# Design review: a minibinder against ribosomal protein uS9

The target is small ribosomal subunit protein uS9 from Candidatus Dojkabacteria bacterium.

Target sequence: MAAKKYTYAYGRRKTATATVRLYPEAGVSTINGKPAEEVYVGIAGQKRLVMPLTTAGLNPKDYHFTVQAKGGGVAAQLGAITLGLARCVVNIDAELKKPLKDAGLLTRDPRMVERKKPGMRKARKAEQYSKR

Starting binder sequence: DEEEEEERIREMADDMEFMMEFAEEIMKEMAEKKDDEEEREHMKEQLEKNFEFMLEEMDEAIEKMAEESPEAARQLQEMKNSFEASFEELISQ

A model of the two together, with the target as the first chain:
Amino acid sequence: MAAKKYTYAYGRRKTATATVRLYPEAGVSTINGKPAEEVYVGIAGQKRLVMPLTTAGLNPKDYHFTVQAKGGGVAAQLGAITLGLARCVVNIDAELKKPLKDAGLLTRDPRMVERKKPGMRKARKAEQYSKR
Amino acid sequence: DEEEEEERIREMADDMEFMMEFAEEIMKEMAEKKDDEEEREHMKEQLEKNFEFMLEEMDEAIEKMAEESPEAARQLQEMKNSFEASFEELISQ
């Protein structure tokens, strides 16, 4: 079984960092030593936290994870944790990378830099020509 | 945009520093497992996979930057090359 041992990965979101270890056995997931359910209280938060597992088709009940998170606020740390967890899932089986990438779970911040299309360069040149 | 380019380069440098710190912690844990070769090999394989995640992020940043600023893309490429050398040196210990 390829996932017999734990996998680990890191994740970052702004100033938040997370180191995640994912274990292929049921247990209580922790964040900085506290149960994850106490850190991200509520159904929506817990669903986002384990989304990398469910998106990959894994049952969250068969796994637990430990997290060391630093920096940022609770929301930024959640982003760092989910990125790190998604990377842990890819480390179990590389074939799981595609569904996670398509769901946007392997992207740190899609709002960083959007490169203009090559047509944008043509449009800018055509715009200059038209205005002059 | 030049200020924005410099900020992105700085963020990549911070990411590299974090990854090296992360790798150093893993290397210390591997040293504690010197009597368990299977565990050390597993930890090393996992570390190398995390290194590849960082390289992918660098490659994506370089590709996007190349369309706006070939000069900044060259800086990121030099940073990537230096990072690869530093990581390779670390894991060879």

All structures and outcomes here are computed predictions, and none has been checked by experiment.

## Trial 1: F22W, L47M, F53M, E60V

Swapping in F22W, L47M, F53M and E60V is predicted to leave the binder weaker than its parent, the best design so far, which here is the starting sequence. On helix 1, W22 covers the same target strand residues as the phenylalanine: Y8, A9, Y10 and T19. On helix 2, M53 holds target R87 and V90 but lets go of N91, and V60 gives up a faint contact with target K101. The binder moves, losing the backbone hydrogen bonds from its positions 43 and 47 to target Y8, another from N50 to target Y10, and the E39 salt bridge to target K5. The cost cannot be assigned to any one mutation.

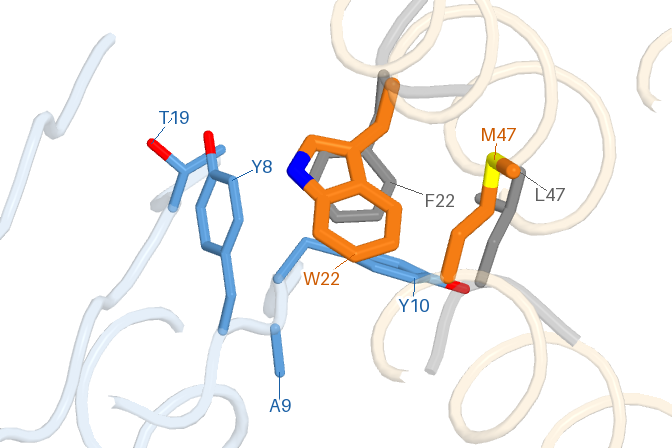
F22W and L47M with target Y8, A9, Y10 and T19, showing old side chains in gray, new ones in orange and target residues in blue. The close-ups each come from a single predicted structure, whose polar contacts are dashed; the text counts only contacts that most of the models share.

## Trial 2: E56M

What E56M does to predicted binding is reduce it. The helix 2 glutamate forms a salt bridge with target K97, whereas methionine merely rests against that lysine. Binder N50 also loses contact with target Y10. Nonpolar contact appears to be a poor substitute for the charge pair.

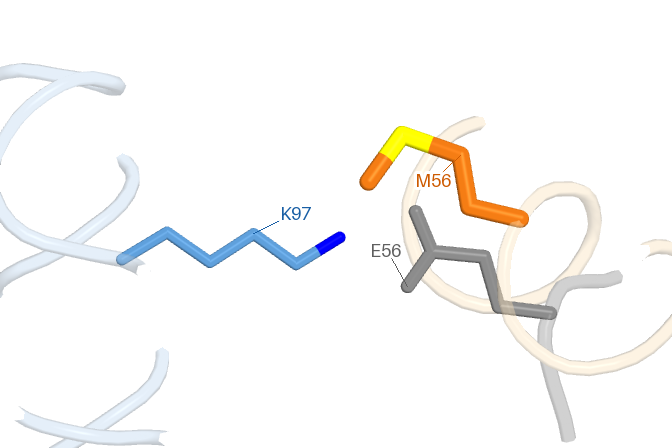
E56M with target K97.

## Trial 3: Q46R

In silico, the Q46R variant's affinity falls far below the parent's. Q46, on helix 2, lies against target T7 and Y8 and hydrogen bonds to the Y8 backbone. With arginine, the binder cannot be placed reliably, so there are no new contacts to compare. A longer, positive side chain plausibly fits poorly against this strand of an already basic target.

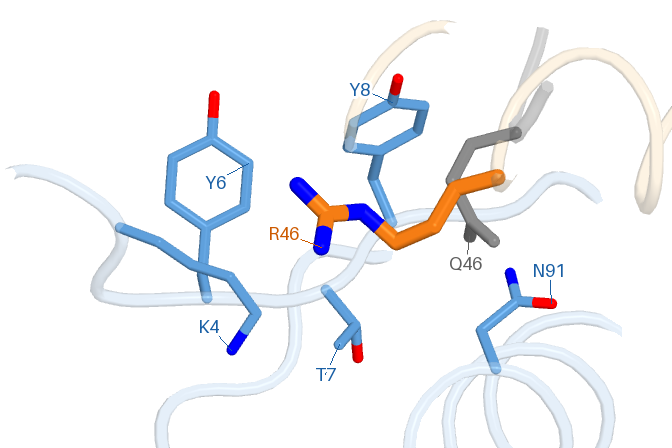
Q46R with target K4, Y6, T7, Y8 and N91.

## Trial 4: R8Y, D14L, M19G, M54D

The thing to know about R8Y, D14L, M19G and M54D is that together they strengthen the modelled interaction. On helix 1, the new tyrosine settles against target M112, which the arginine only grazed. L14 stays at the fringe of target R12, and G19 gives up most of the methionine's contact with target Y10. On helix 2, D54 turns a marginal position into one that touches and hydrogen bonds to target Y10 and forms a salt bridge with target R87.

As the binder repositions, its E11 gains a salt bridge and a backbone hydrogen bond with target R12, and its D15 moves against target R108. Binder E57 loses its bridge to target R87, and positions 43 and 47 lose their backbone bonds to target Y8. Binder Y8 and D54 are plausible contributors, but neither is tested alone. All four mutations carry forward into the new parent.

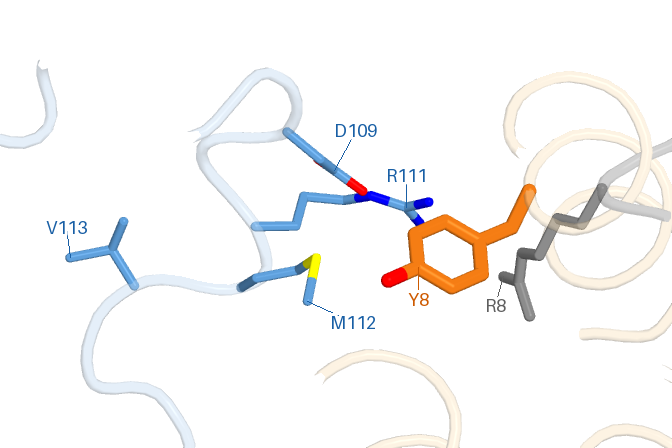
R8Y with target D109, R111, M112 and V113.

## Trial 5: F18I

F18I is expected to lower affinity sharply. The helix 1 phenylalanine lies across target Y10 and T17, while isoleucine leaves both and touches R12. Target R12 also changes partners, from binder E11 to D15 and D54. Those new contacts do not compensate, which suggests that the broad aromatic ring matters more than hydrophobicity alone.

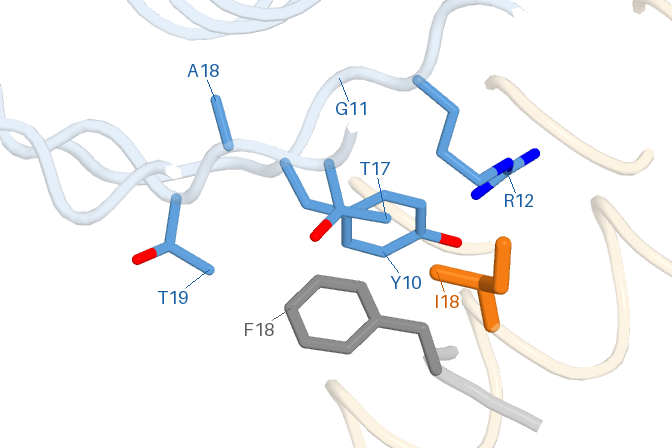
F18I with target Y10, G11, R12, T17, A18 and T19.

## Trial 6: F18H, E29K, E57D, E63F

The variant with F18H, E29K, E57D and E63F is predicted to bind less strongly than the parent. H18 retains target T17 but not Y10. K29 hydrogen bonds to target Y8, but puts a positive charge beside target R21 in place of a salt bridge. D57 gains bridges to target R87 and R108, and F63 stays off the interface. Binder D15 adds contacts with target Y10 and R12, while E11 loses its bridge to target R12 and F22 loses target T19. The smaller ring and the charge reversal are both reasonable suspects.

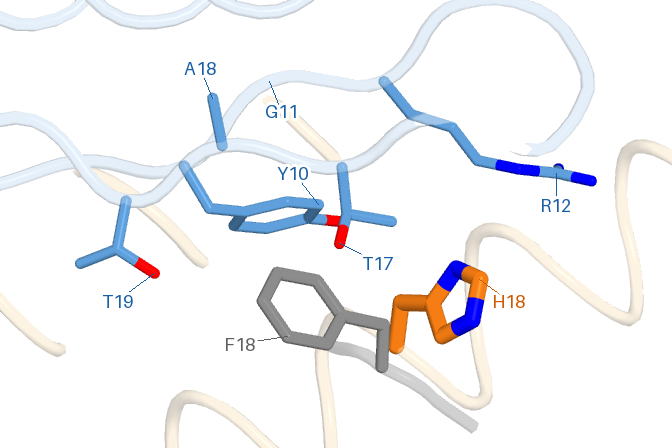
F18H with target Y10, G11, R12, T17, A18 and T19.

## Trial 7: E29D

Swapping in E29D leaves a weaker binder in the model. Aspartate keeps the charge at this helix 1 position but is one carbon shorter, and the salt bridge to target R21 fades to a glancing contact. The binder shifts, with D15 replacing E11 as the partner of target R12 and F18 touching target T15. Reaching target R21 seems to take glutamate's length as well as its charge.

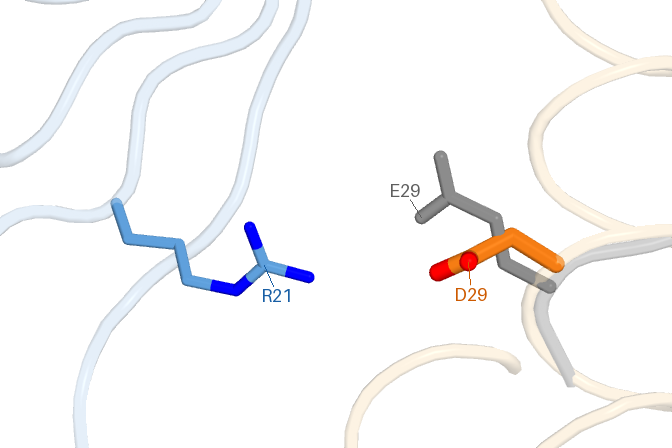
E29D with target R21, the old binder superimposed on the new pose.

## Trial 8: F53L

What F53L does to predicted binding is improve it greatly. Leucine sits against the same target helix residues as phenylalanine, R87 and V90. Elsewhere, binder L14 closes onto target R12 and binder E57 gains a salt bridge with target R108. The contacts at 53 do not explain the size of the gain, though a compact, branched side chain may let helix 2 seat better. F53L carries forward into the new parent.

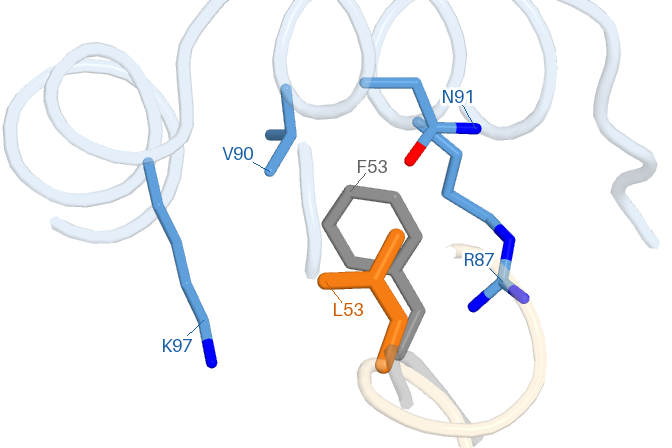
F53L with target R87, V90, N91 and K97, the old binder superimposed on the new pose.

## Trial 9: M58L

In silico, the M58L variant's affinity is on par with the parent's. Neither side chain at this helix 2 position makes lasting contact with the target, and the binder's placement changes without apparent benefit. The parent keeps M58.

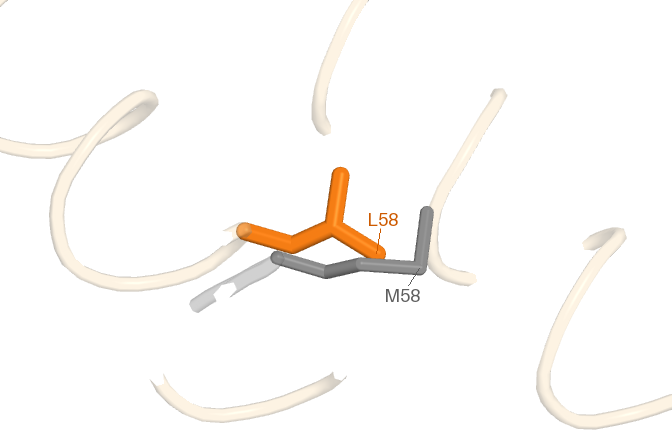
M58L, with no target residue near enough to show.

## Trial 10: Y8W, E11I, D15P, E57K

The thing to know about Y8W, E11I, D15P and E57K is that the set severely weakens the predicted interaction. Three acidic side chains go at once. I11 abandons target R12, P15 loses the bridges to target R12 and R108, and K57 trades its bridge to target R108 for a hydrogen bond to the target L106 backbone. Proline may also distort helix 1.

The binder moves, with W8 meeting target R115 instead of M112. Binder L14 loses target R12 and F22 loses target Y8 and A9, while new contacts from binder E4, F18 and M43 fail to make up the difference. Stripping acids from an arginine-rich patch is a likely cause, although none of the mutations is isolated.

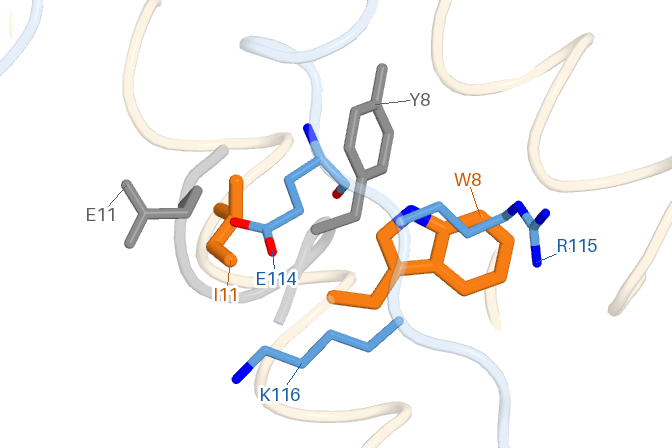
E11I and Y8W with target E114, R115 and K116, the old binder superimposed on the new pose.

## Trial 11: E78Q

E78Q is expected to leave affinity intact. This helix 3 position engages the target as neither glutamate nor glutamine, so removing its charge breaks no interface pairing. The parent is unchanged.

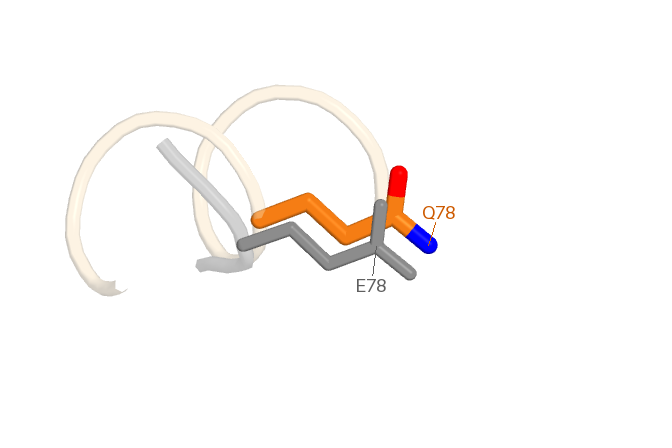
E78Q, with no target residue near enough to show.

## Trial 12: E56D

The E56D variant is predicted to bind about as strongly as the parent. Aspartate preserves the salt bridge to target K97. Read alongside E56M, this suggests that position 56 needs a negative charge but, unlike position 29, tolerates a shorter side chain. E56 stays.

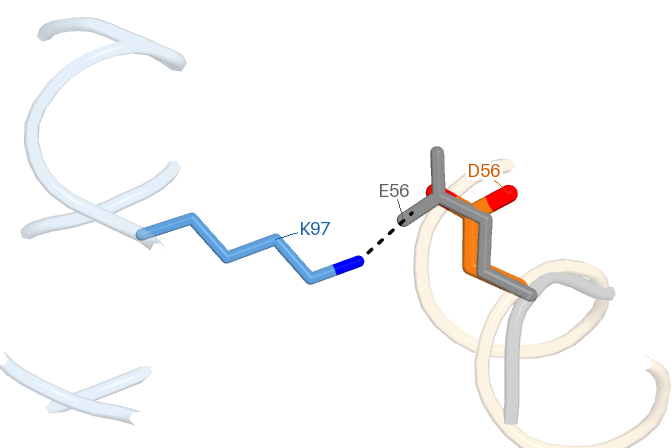
E56D with target K97.

## Trial 13: S82D

Swapping in S82D leaves an equally good binder by prediction. The binder shifts, but neither residue at this helix 3 position holds a target contact. An extra acid seems to offer little without a basic partner in reach, and it is not retained.

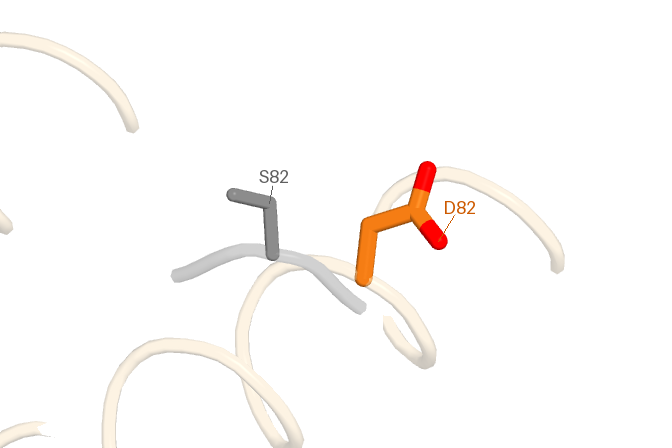
S82D, with no target residue near enough to show.

## Trial 14: F22H

What F22H does to modelled binding is reduce it. Phenylalanine spans target Y8, A9, Y10 and T19, whereas histidine reaches only the last two. Binder F18 gains target R12 and N50 gains target Y10, without offsetting the loss. The smaller, more polar ring probably covers this strand surface less well.

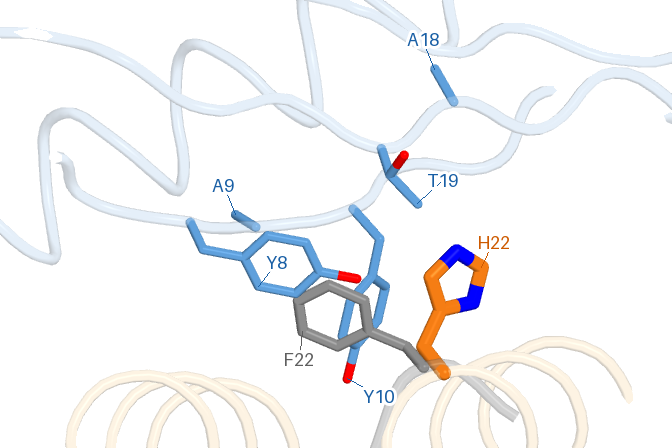
F22H with target Y8, A9, Y10, A18 and T19.

## Trial 15: D1S, E4A, E56D, E60D

In silico, the variant with D1S, E4A, E56D and E60D roughly matches the parent's affinity. At the binder's N-terminus, S1 brushes target R121 and A4 drops the glutamate's contact with target R115. Although the binder moves, D56 and D60 maintain the salt bridges to target K97 and K101. Both lysines appear to accept either acid, and E4 looks dispensable in this combination. None of the four is kept.

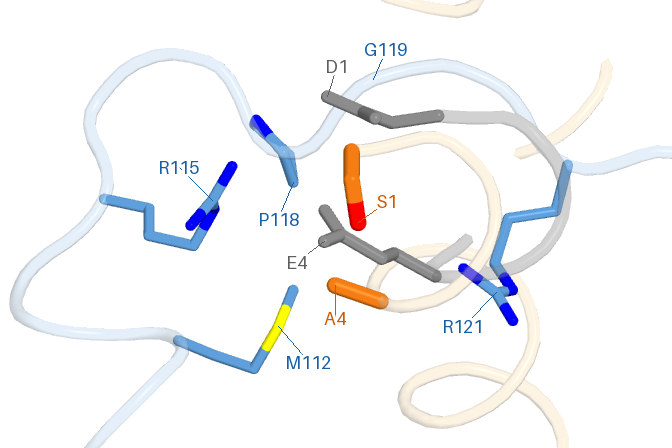
E4A and D1S with target M112, R115, P118, G119 and R121, the old binder superimposed on the new pose.

## Trial 16: E3G, D15Q, N50H, E60T

The thing to know about E3G, D15Q, N50H and E60T is that they greatly weaken the computed interaction. Position 3 is off the interface before and after. Q15 loses the bridges to target R12 and R108, and T60 loses the bridge to target K101. H50 keeps a hydrogen bond to target R87 and lies against A9, Y10 and R87, but its bond to the target backbone moves from Y8 to Y10.

In the altered pose, binder D54 loses target Y10, while F18 and M43 pick up target R12 and Y8, respectively. The lost charge pairs may be responsible, or histidine may crowd D54; this trial cannot separate the two.

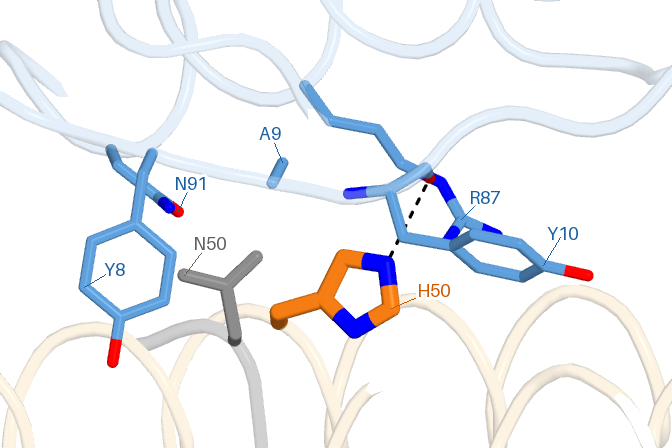
N50H with target Y8, A9, Y10, R87 and N91.

## Trial 17: D1E, F22Y, L53M, E57D

Together, D1E, F22Y, L53M and E57D are expected to lower affinity steeply. Position 1 stays clear of the target. Y22 holds target Y10 and T19 but loses Y8 and A9, as histidine did. M53 still meets target R87 and V90, and D57 adds a bridge to target R87 while keeping R108. Binder D54 no longer rests against target Y10. The added hydroxyl at 22 and the loss of leucine's shape at 53 are plausible causes, but the contacts only partly explain so large a drop.

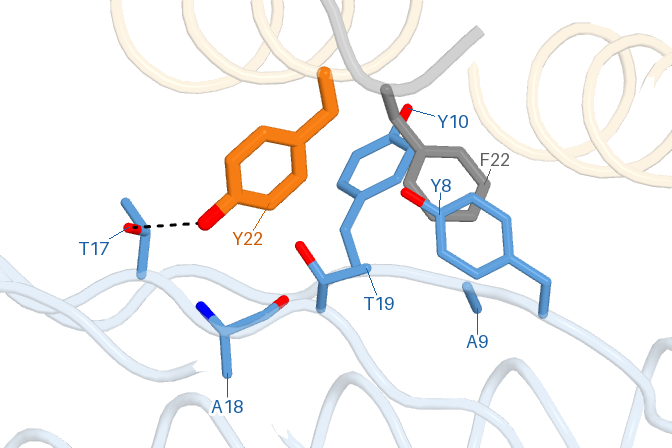
F22Y with target Y8, A9, Y10, T17, A18 and T19.

## Trial 18: F51H

The F51H variant is predicted to bind about as strongly as the parent. Although it neighbors N50 on helix 2, position 51 makes no sustained target contact with either ring, which probably explains the tolerance. F51 stays.

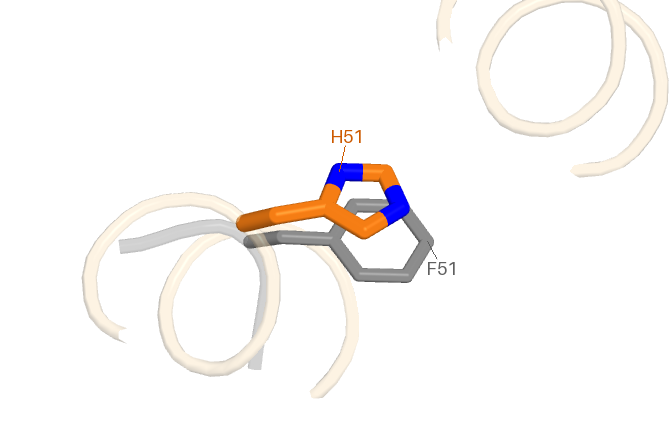
F51H, with no target residue near enough to show.

## The final design and what the target wants

The best design is the trial 8 variant, carrying R8Y, D14L, M19G, M54D and F53L. It is predicted to bind far better than the starting design, and its interface is modelled with confidence.

Final binder sequence: DEEEEEEYIREMALDMEFGMEFAEEIMKEMAEKKDDEEEREHMKEQLEKNFELDLEEMDEAIEKMAEESPEAARQLQEMKNSFEASFEELISQ

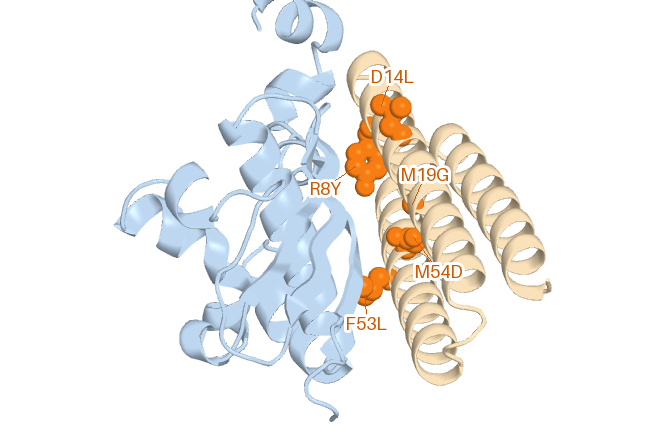
The final complex, with the target in pale blue, the binder in pale orange and side chains that differ from the start as orange spheres.

The predictions favor phenylalanine at binder positions 18 and 22, covering the target strands around Y10, and leucine at 53 against target R87 and V90. They favor keeping Q46, whose amide bonds to the target Y8 backbone. Binder N50, Y8, L14 and D54 also contribute contacts, though the evidence for each comes only from combined mutations.

Around this core, the predictions favor acids placed directly opposite the target's basic residues: binder E11 and D15 at R12, D15 and E57 at R108, D54 at R87, and a full-length glutamate at 29 for R21. Either acid serves at binder 56 and 60, opposite target K97 and K101. The changes to avoid are neutralizing or reversing these charges, putting arginine at 46, and replacing either phenylalanine with a smaller or more polar side chain. The substitutions tried at binder 51, 58, 78 and 82, all off the interface, make little predicted difference.